User: The target is a MarR family transcriptional regulator from Bacteroidia, or possibly one domain of it, and the binder is a 67-residue minibinder.

Target sequence: MKNDQEHIQKSAGRYISELSRAAHVYFKYEFKQYGIGHAQIITLLFISRNEGLSQLELGTLLNLDKSSVTSQLSLLESNGFILRKKSETDGRILQLFITHKTKTLLEPLKHVFSNWTETLLKGFSEIERNILFDYFERMRSNAKDKLTQLKQDD

Starting binder: MKEKTLESFKEFVRLQAGVKNPDDDIIFVYQLGIEDYLDELEEQGVDEDEIEELYDEAMDVIDKLSQ

Folding the sequences together gives this model.
Amino acid sequence: MKNDQEHIQKSAGRYISELSRAAHVYFKYEFKQYGIGHAQIITLLFISRNEGLSQLELGTLLNLDKSSVTSQLSLLESNGFILRKKSETDGRILQLFITHKTKTLLEPLKHVFSNWTETLLKGFSEIERNILFDYFERMRSNAKDKLTQLKQDD
Amino acid sequence: MKEKTLESFKEFVRLQAGVKNPDDDIIFVYQLGIEDYLDELEEQGVDEDEIEELYDEAMDVIDKLSQ
Repeated sequence: MKNDQEHIQKSAGRYISELSRAAHVYFKYEFKQYGIGHAQIITLLFISRNEGLSQLELGTLLNLDKSSVTSQLSLLESNGFILRKKSETDGRILQLFITHKTKTLLEPLKHVFSNWTETLLKGFSEIERNILFDYFERMRSNAKDKLTQLKQDD
Repeated sequence: MKEKTLESFKEFVRLQAGVKNPDDDIIFVYQLGIEDYLDELEEQGVDEDEIEELYDEAMDVIDKLSQ
């Protein structure tokens, strides 16, 4: 309390808030040009790793409501992100595949994330980067410990 | 309206729970999506205590996957 008034110092909270907002803006611009939102990215990544599963099998594996699965898949299909094909062995079963549009989208999405990290760390040495991520982990742990303490004292 | 957003939030959380061995990029996309859902719910009048409970529920998914 005394130290806050006697000493001008940097605020971790200000930097964290500004960087979080900047990240949100960056990803909104990047995702907008691909026509895809955060929830859709995760769904498409899951389907891309499990192509050929039926809609029913997907819902069972993810423990999702059948109506929820149907809604999400219909939206993705209407936007051209997935295909539903009848199984060659049982025409009553619809199998899920990502489209070529999605395949060409998913490869550069990893680049979107790495570009953000490279943007923030431009000019940092490899040693400096390692130290920085160690500091991030230590700060995350300190914050978690403090919040746990506050909830217990309440 | 907020019932639809809450249903979508819960579906999104369940979807993430089914993604095995997620890397940092998948976790970050999930976190951004959770923040977007919670911002929308807050704009629709959901109080901050409920928002905090929903956030904790969503993040518990990631903690369980790290075992």

What is the site like?

Model: It is mostly helical, with hydrophobic target residues such as F27, I42, F46, L62 and F113 alongside polar H38, R49 and Q72. The binder starts with its first two helices and their connecting loop against this surface, while its third helix forms a salt bridge from D56 to target K151. All structures and effects here come from computational prediction, not measurement. Each mutant is compared with the parent sequence, meaning the best design so far.

User: Does G18L/V29L/Y30M reduce predicted binding to the target?

Model: No, it greatly increases predicted binding, and this mutant becomes the parent sequence. In the first helix, G18 only grazes the target, whereas L18 rests against target F46 and L61. In the second, L29 keeps valine's contacts with target H38, I41, I42 and F113 and also reaches F31. M30 takes over tyrosine's contact with target I42. Better hydrophobic coverage probably explains the gain, though no single mutation can be credited.

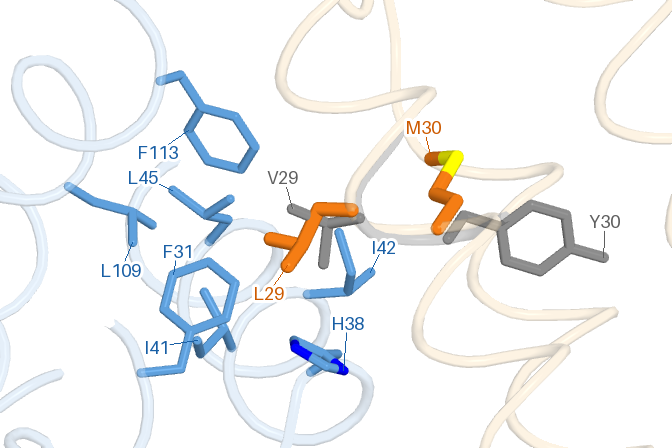
V29L and Y30M near target F31, I41, I42 and F113, with old side chains gray, new ones orange and target residues blue. The close-ups each come from a single predicted structure, whose polar contacts are dashed; the text counts only contacts that most of the models share.

User: Categorise D36Q/S66Q: is it predicted to be affinity-enhancing, affinity-reducing or affinity-neutral?

Model: Affinity-reducing in the prediction, so it is dropped. Q36, in the second helix, keeps aspartate's hydrogen bond to target H38 and adds packing there. Position 66, in the third helix, only brushes target R140 either way. Losing the negative charge may matter, but the contacts do not explain the decline.

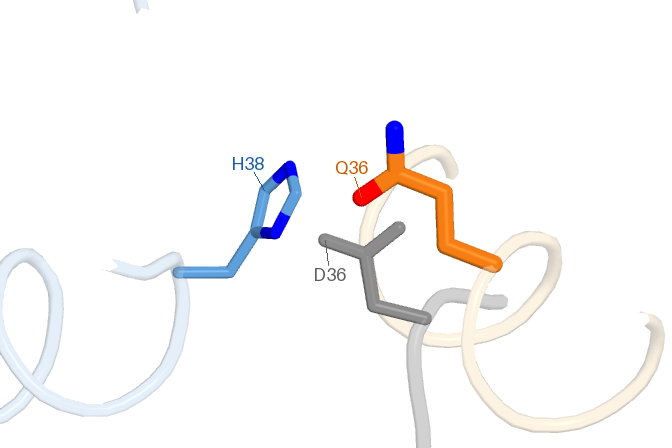
D36Q beside target H38.

User: Relative to the parent sequence, is S66A a tighter or a looser binder in the model?

Model: Neither; predicted affinity is about the same, and the parent sequence stays. Alanine gives up serine's faint touch on target R140, which apparently contributes little.

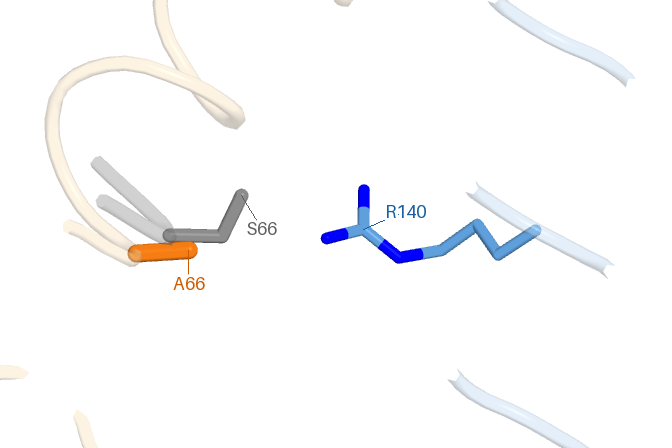
S66A with target R140.

User: Does F28L/M30I raise, lower or preserve predicted binding?

Model: It lowers it sharply in the model and is discarded. L28, in the second helix, still meets target F27 and F113. I30, however, scarcely reaches target I42, where methionine sat firmly, and binder L15 also loses I42. A shorter, beta-branched side chain may cover this residue poorly, although the two mutations are not separated.

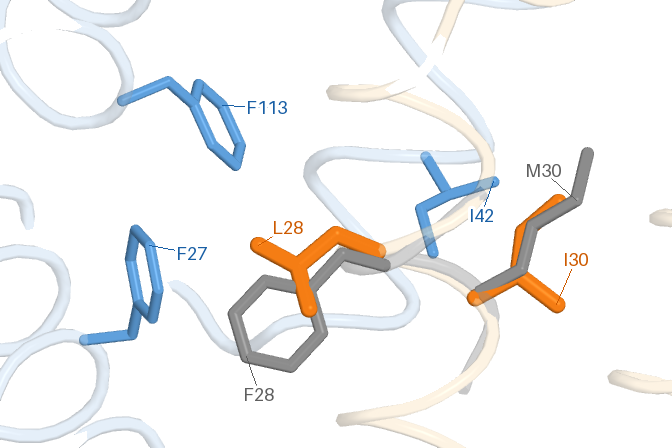
F28L and M30I with target F27, I42 and F113.

User: Is K20L/M30Q/D36V expected to reduce binding?

Model: Yes, predicted binding falls steeply, and the mutant is rejected. The model cannot place it with confidence, so its new contacts are unknown. In the parent sequence, the backbone of loop residue K20 hydrogen-bonds to target R49, M30 lies against I42 and D36 hydrogen-bonds to H38. Glutamine brings polarity to a hydrophobic contact and valine has no hydrogen-bonding side chain, so either could contribute.

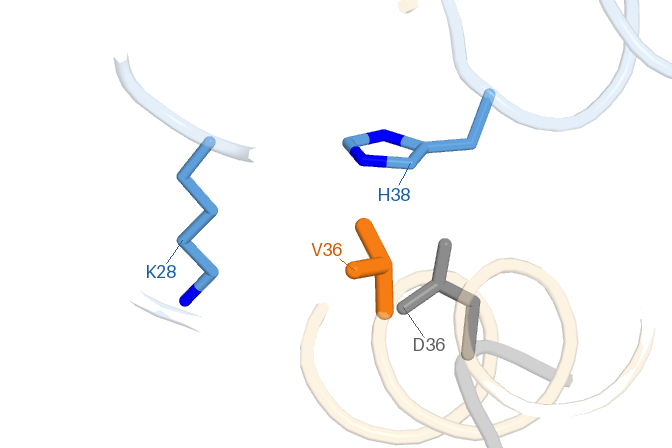
D36V with target K28 and H38.

User: Which category does F12Y/L18F/S66L fall into?

Model: It is predicted to be affinity-reducing and is not kept. Y12, in the first helix, retains phenylalanine's contacts with target A39 and I42, and L66 stays marginal at R140. F18 keeps target L61 but loses F46. The rigid ring may fit there less well than leucine, though the added hydroxyl at 12 could also carry a cost.

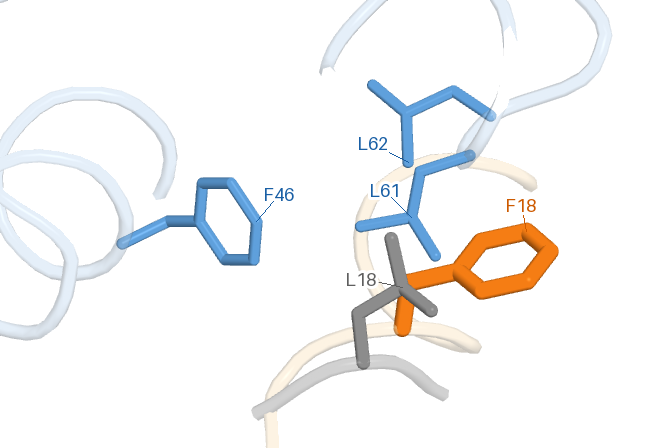
L18F near target F46, L61 and L62.

User: Is V19F a tighter or a looser binder than the parent sequence?

Model: Much tighter, by prediction, and it becomes the parent sequence. In the loop after the first helix, V19 only skims target F46 and R49. Phenylalanine settles against both, and against I42 and L45 too. This mutation stands alone, so the gain belongs to it, most likely because the ring fills a hydrophobic space that valine leaves open.

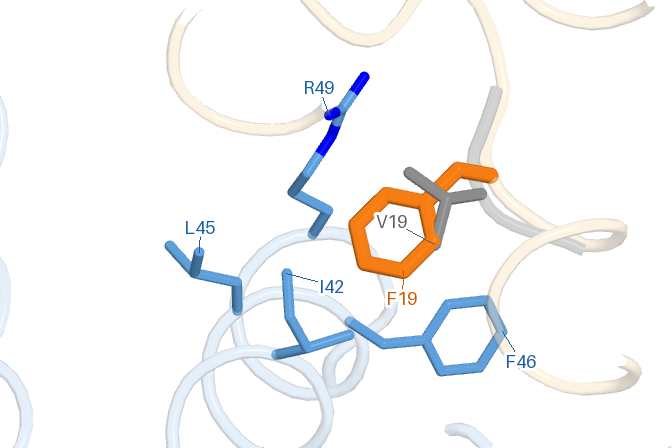
V19F among target I42, L45, F46 and R49.

User: Does E11M/F19W raise, lower or preserve binding?

Model: It lowers predicted binding, so the parent sequence stands. M11, in the first helix, trades glutamate's hydrogen bond to target Q72 for packing on L62, V69 and Q72, while keeping L64. W19 touches the same target residues as F19. Tryptophan may be too bulky, or methionine poorly suited; the wider contact does not help overall.

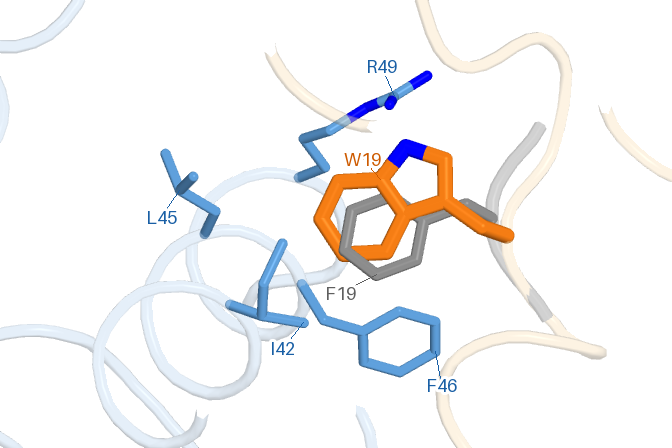
F19W among target I42, L45, F46 and R49.

User: Does E11A/L15I/M30Y reduce binding?

Model: Yes, the model predicts a large reduction, and the mutant is dropped. A11 keeps target L64 but loses the hydrogen bond to Q72. I15, in the first helix, meets target I42, T43, F46 and L62 as leucine does, and Y30 still meets I42. With so little change in partners, side-chain shape at 15 or 30 may matter, but the contacts cannot settle it.

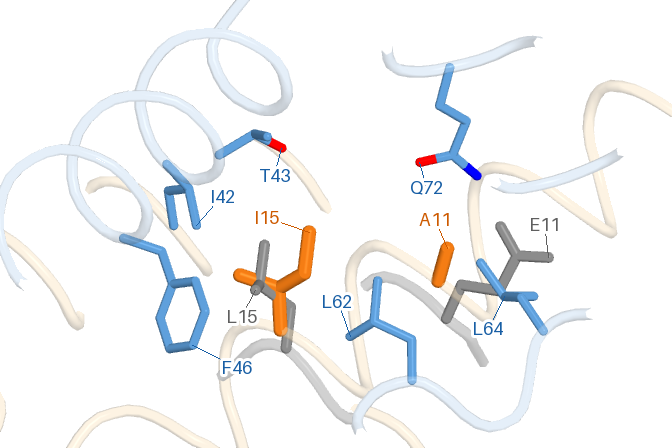
L15I and E11A with target I42, T43, F46, L62, L64 and Q72.

User: How would you categorise F19L/K20E/G33I?

Model: Strongly affinity-reducing in the model, and it is not adopted. L19 holds target F46 and R49 but lets go of I42 and L45, while E20 keeps the backbone hydrogen bond to R49. I33, in the second helix, presses on target H38 and A39, where glycine hardly touched H38. Meanwhile, binder M30 loses I42 and binder L32 loses H38. Leucine probably underfills the space at 19, and bulk at 33 may shift the helix.

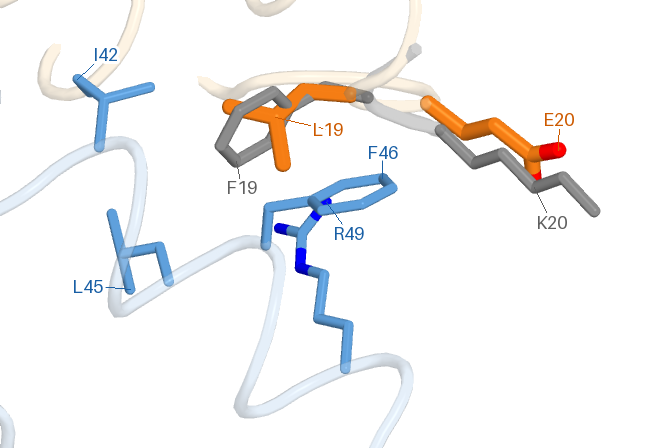
F19L and K20E with target I42, L45, F46 and R49.

User: Is L18Y/L32H tighter or looser than the parent sequence?

Model: Far looser, as predicted, so it is set aside. Y18 retains target F46 and L61. H32, in the second helix, touches target A23 and hydrogen-bonds to H24, but abandons leucine's contacts with F27 and H38. Binder M30 also loses target I42. The new polar bond seems a poor exchange for that packing, though tyrosine may share the blame.

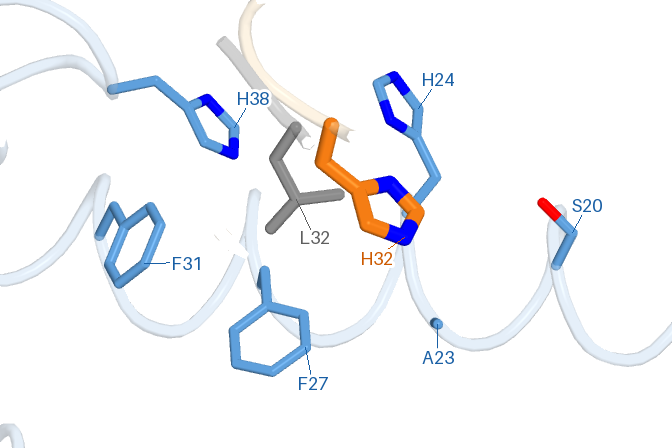
L32H near target A23, H24, F27 and H38.

User: Does E52Q raise, lower or preserve binding?

Model: It preserves predicted binding, and the parent sequence is unchanged. This third-helix position has no lasting contact with the target as either residue, so its charge appears unimportant to the interface.

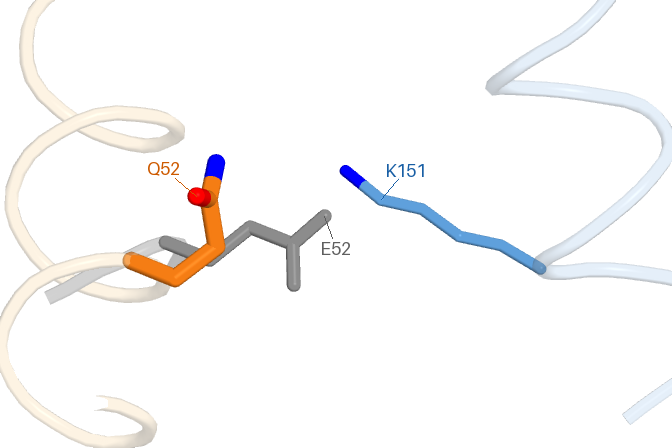
E52Q with target K151.

User: Does Y37M reduce binding?

Model: Yes, it reduces computed binding, so tyrosine stays. Y37, in the second helix, lies against target A39, which methionine only grazes. A broad ring probably covers that small side chain better than a narrow, flexible one.

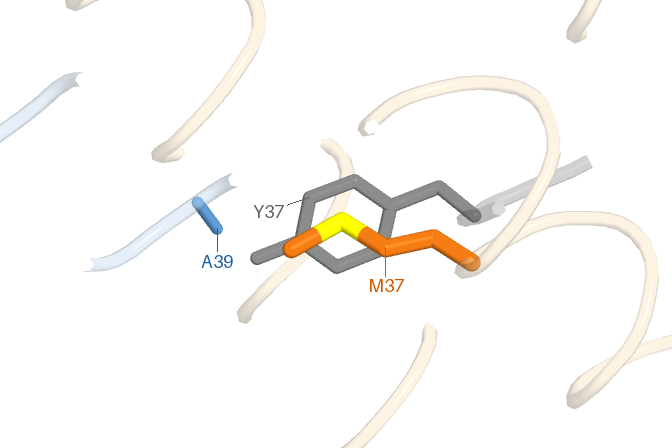
Y37M beside target A39.

User: Is L15F affinity-enhancing, affinity-reducing or affinity-neutral?

Model: Strongly affinity-reducing, by prediction, and leucine is retained. F15 keeps target I42, T43, F46 and L62 and even reaches L58, but binder F19 loses its packing on target R49. The ring likely crowds a space that leucine already fills and disturbs its neighbour. Touching more of the target need not mean fitting it better.

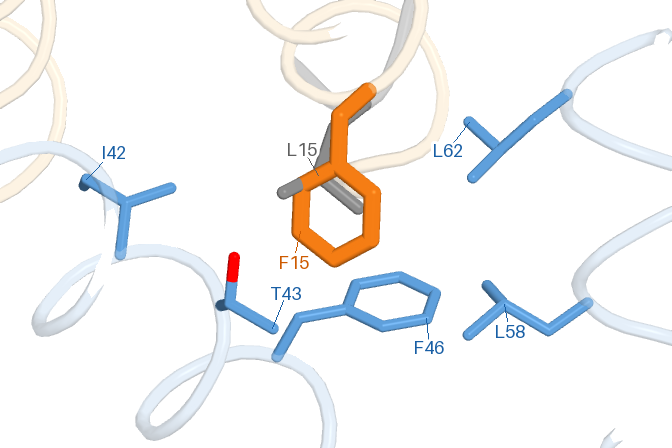
L15F among target I42, T43, F46, L58 and L62.

User: Against the parent sequence, is L15I/L18N/M30Y/K64E tighter or looser?

Model: It is predicted to be much looser and is rejected. I15 loses target I42, and Y30 only brushes it. N18 keeps target F46 and L61, adds L62 and hydrogen-bonds to the L61 backbone. Binder position 64, in the third helix, stays clear of the target. Thinner coverage of I42 and a polar amide among hydrophobic residues are both plausible costs.

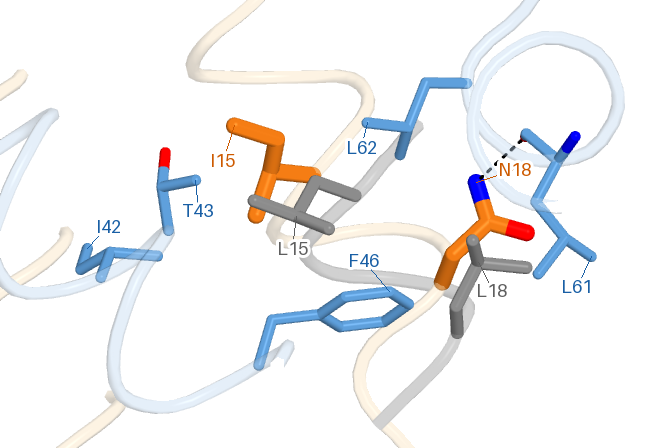
L15I and L18N with target I42, T43, F46, L61 and L62.

User: Does S8E/L32M raise, lower or preserve binding?

Model: It raises predicted binding, making this the parent sequence. E8, in the first helix, lightly touches target Q72, where serine had no steady contact. M32 keeps target F27 and H38 and exchanges H24 for F113, while binder E35 loses its hydrogen bond to H24. Flexible methionine may nestle better among the aromatic rings, but its effect is not separated from that of S8E.

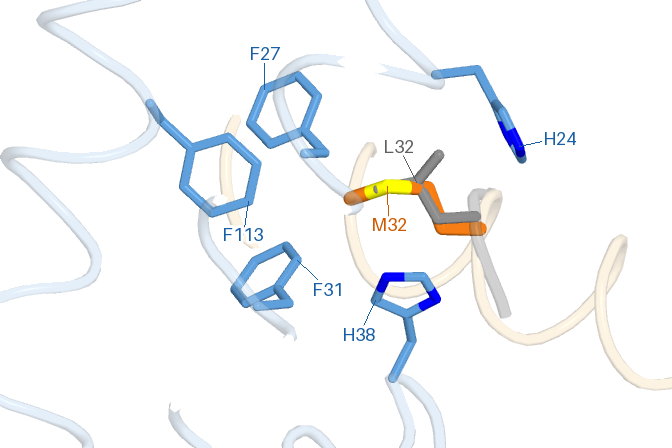
L32M near target H24, F27, F31, H38 and F113.

User: Does M1S/K4E/E11A/Q16M reduce binding?

Model: No, it increases predicted binding and becomes the parent sequence. Positions 1, 4 and 16, at the N-terminus and in the first helix, make no stable target contact before or after. A11 stays on target L64 while giving up glutamate's hydrogen bonds to S68 and Q72, so those appear dispensable. Binder E7 now meets target L64, and binder R14 meets N63. The helix may sit better, but the source of the gain is unclear.

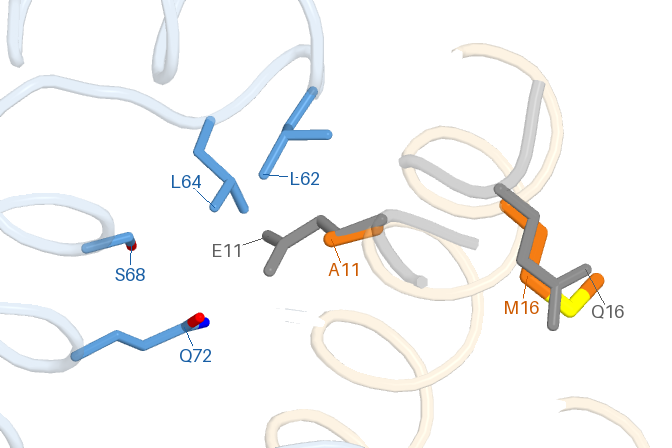
E11A and Q16M with target L62, L64, S68 and Q72.

User: What is the category for L15K/D25E/L29I/M32L?

Model: Affinity-reducing in the prediction, so it is not kept. K15 hydrogen-bonds to target T43 but loses I42. E25, in the second helix, keeps target F113 and adds K110. I29 loses target F31, and L32 keeps only H38, releasing F27, F31 and F113. Poorer aromatic coverage and a charge in hydrophobic surroundings could each contribute.

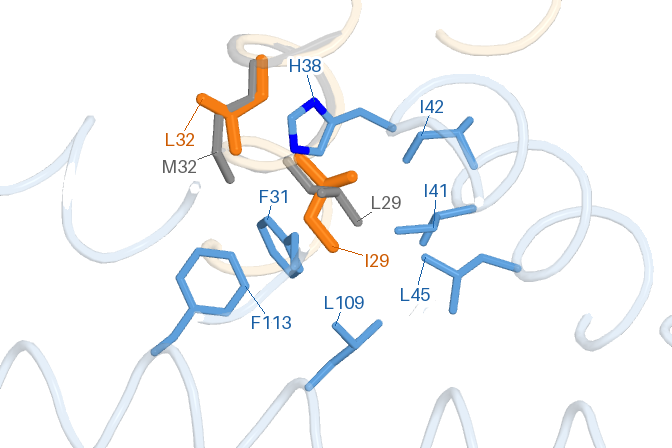
L29I and M32L with target F31, H38, I41, I42 and F113.

User: Is I26L/F28L/Y55K/D56E tighter or looser than the parent sequence?

Model: Neither; modelled affinity roughly matches, and the parent sequence remains. L26, in the second helix, skims target I42, L45 and R49 as isoleucine does, and L28 keeps F27 and F113. Position 55, in the third helix, stays off the target, and E56 preserves the salt bridge to K151. Binder K20 loses its backbone bond to target R49 without evident cost. F28L being tolerated here points toward M30I as the problem in F28L/M30I, although the backgrounds differ.

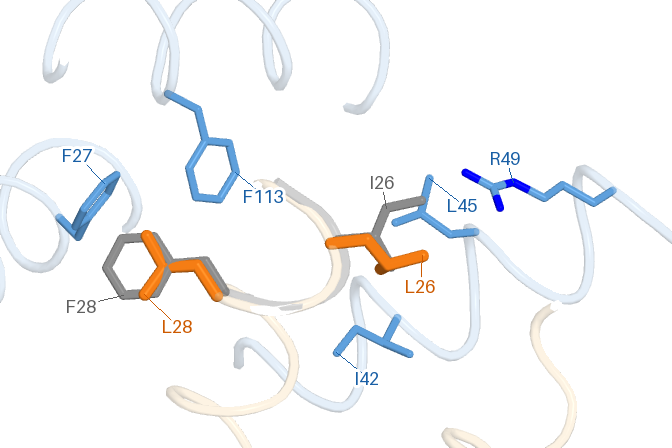
F28L and I26L with target F27, I42, L45, R49 and F113.

User: Which design is best overall?

Model: The one combining G18L/V29L/Y30M, V19F, S8E/L32M and M1S/K4E/E11A/Q16M. It is predicted to bind far better than the starting design, with a confidently modelled interface.

Final binder: SKEETLEEFKAFVRLMALFKNPDDDIIFLMQMGIEDYLDELEEQGVDEDEIEELYDEAMDVIDKLSQ

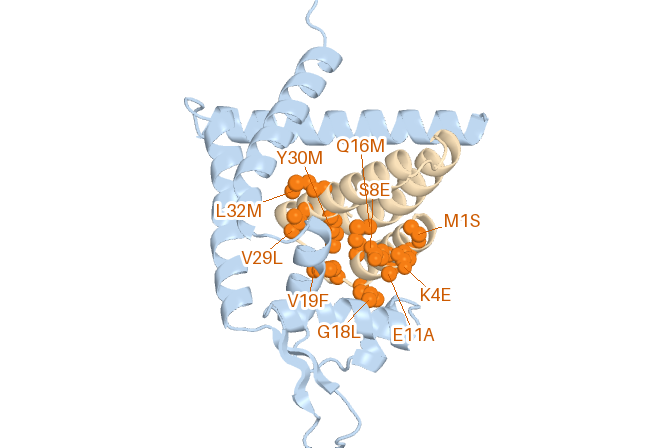
The final complex, with the target pale blue, the binder pale orange and side chains that differ from the start as orange spheres.

User: What does this target want from a binder?

Model: The predictions favor closely fitted hydrophobic side chains on two neighbouring patches. Around target I42, L45, F46, L61 and L62, they favor binder F12, L15, L18, F19 and M30. Around target F27, F31, H38 and F113, they favor L29 and M32, with phenylalanine or leucine at 28. At the edges, Y37 covers target A39, D36 hydrogen-bonds to H38, and an acidic residue at 56 pairs with K151.

Single mutations give the firmest evidence: phenylalanine over valine at 19, leucine over phenylalanine at 15, and tyrosine over methionine at 37. The other preferences come from combined mutations or contacts alone. The predictions argue against extra bulk at 15, and more tentatively against aromatics at 18, polar residues at 15, 18, 30 or 32, and changes that uncover target I42. Binder positions 52 and 66 tolerate conservative changes, and a new hydrogen bond is not expected to make up for lost hydrophobic fit.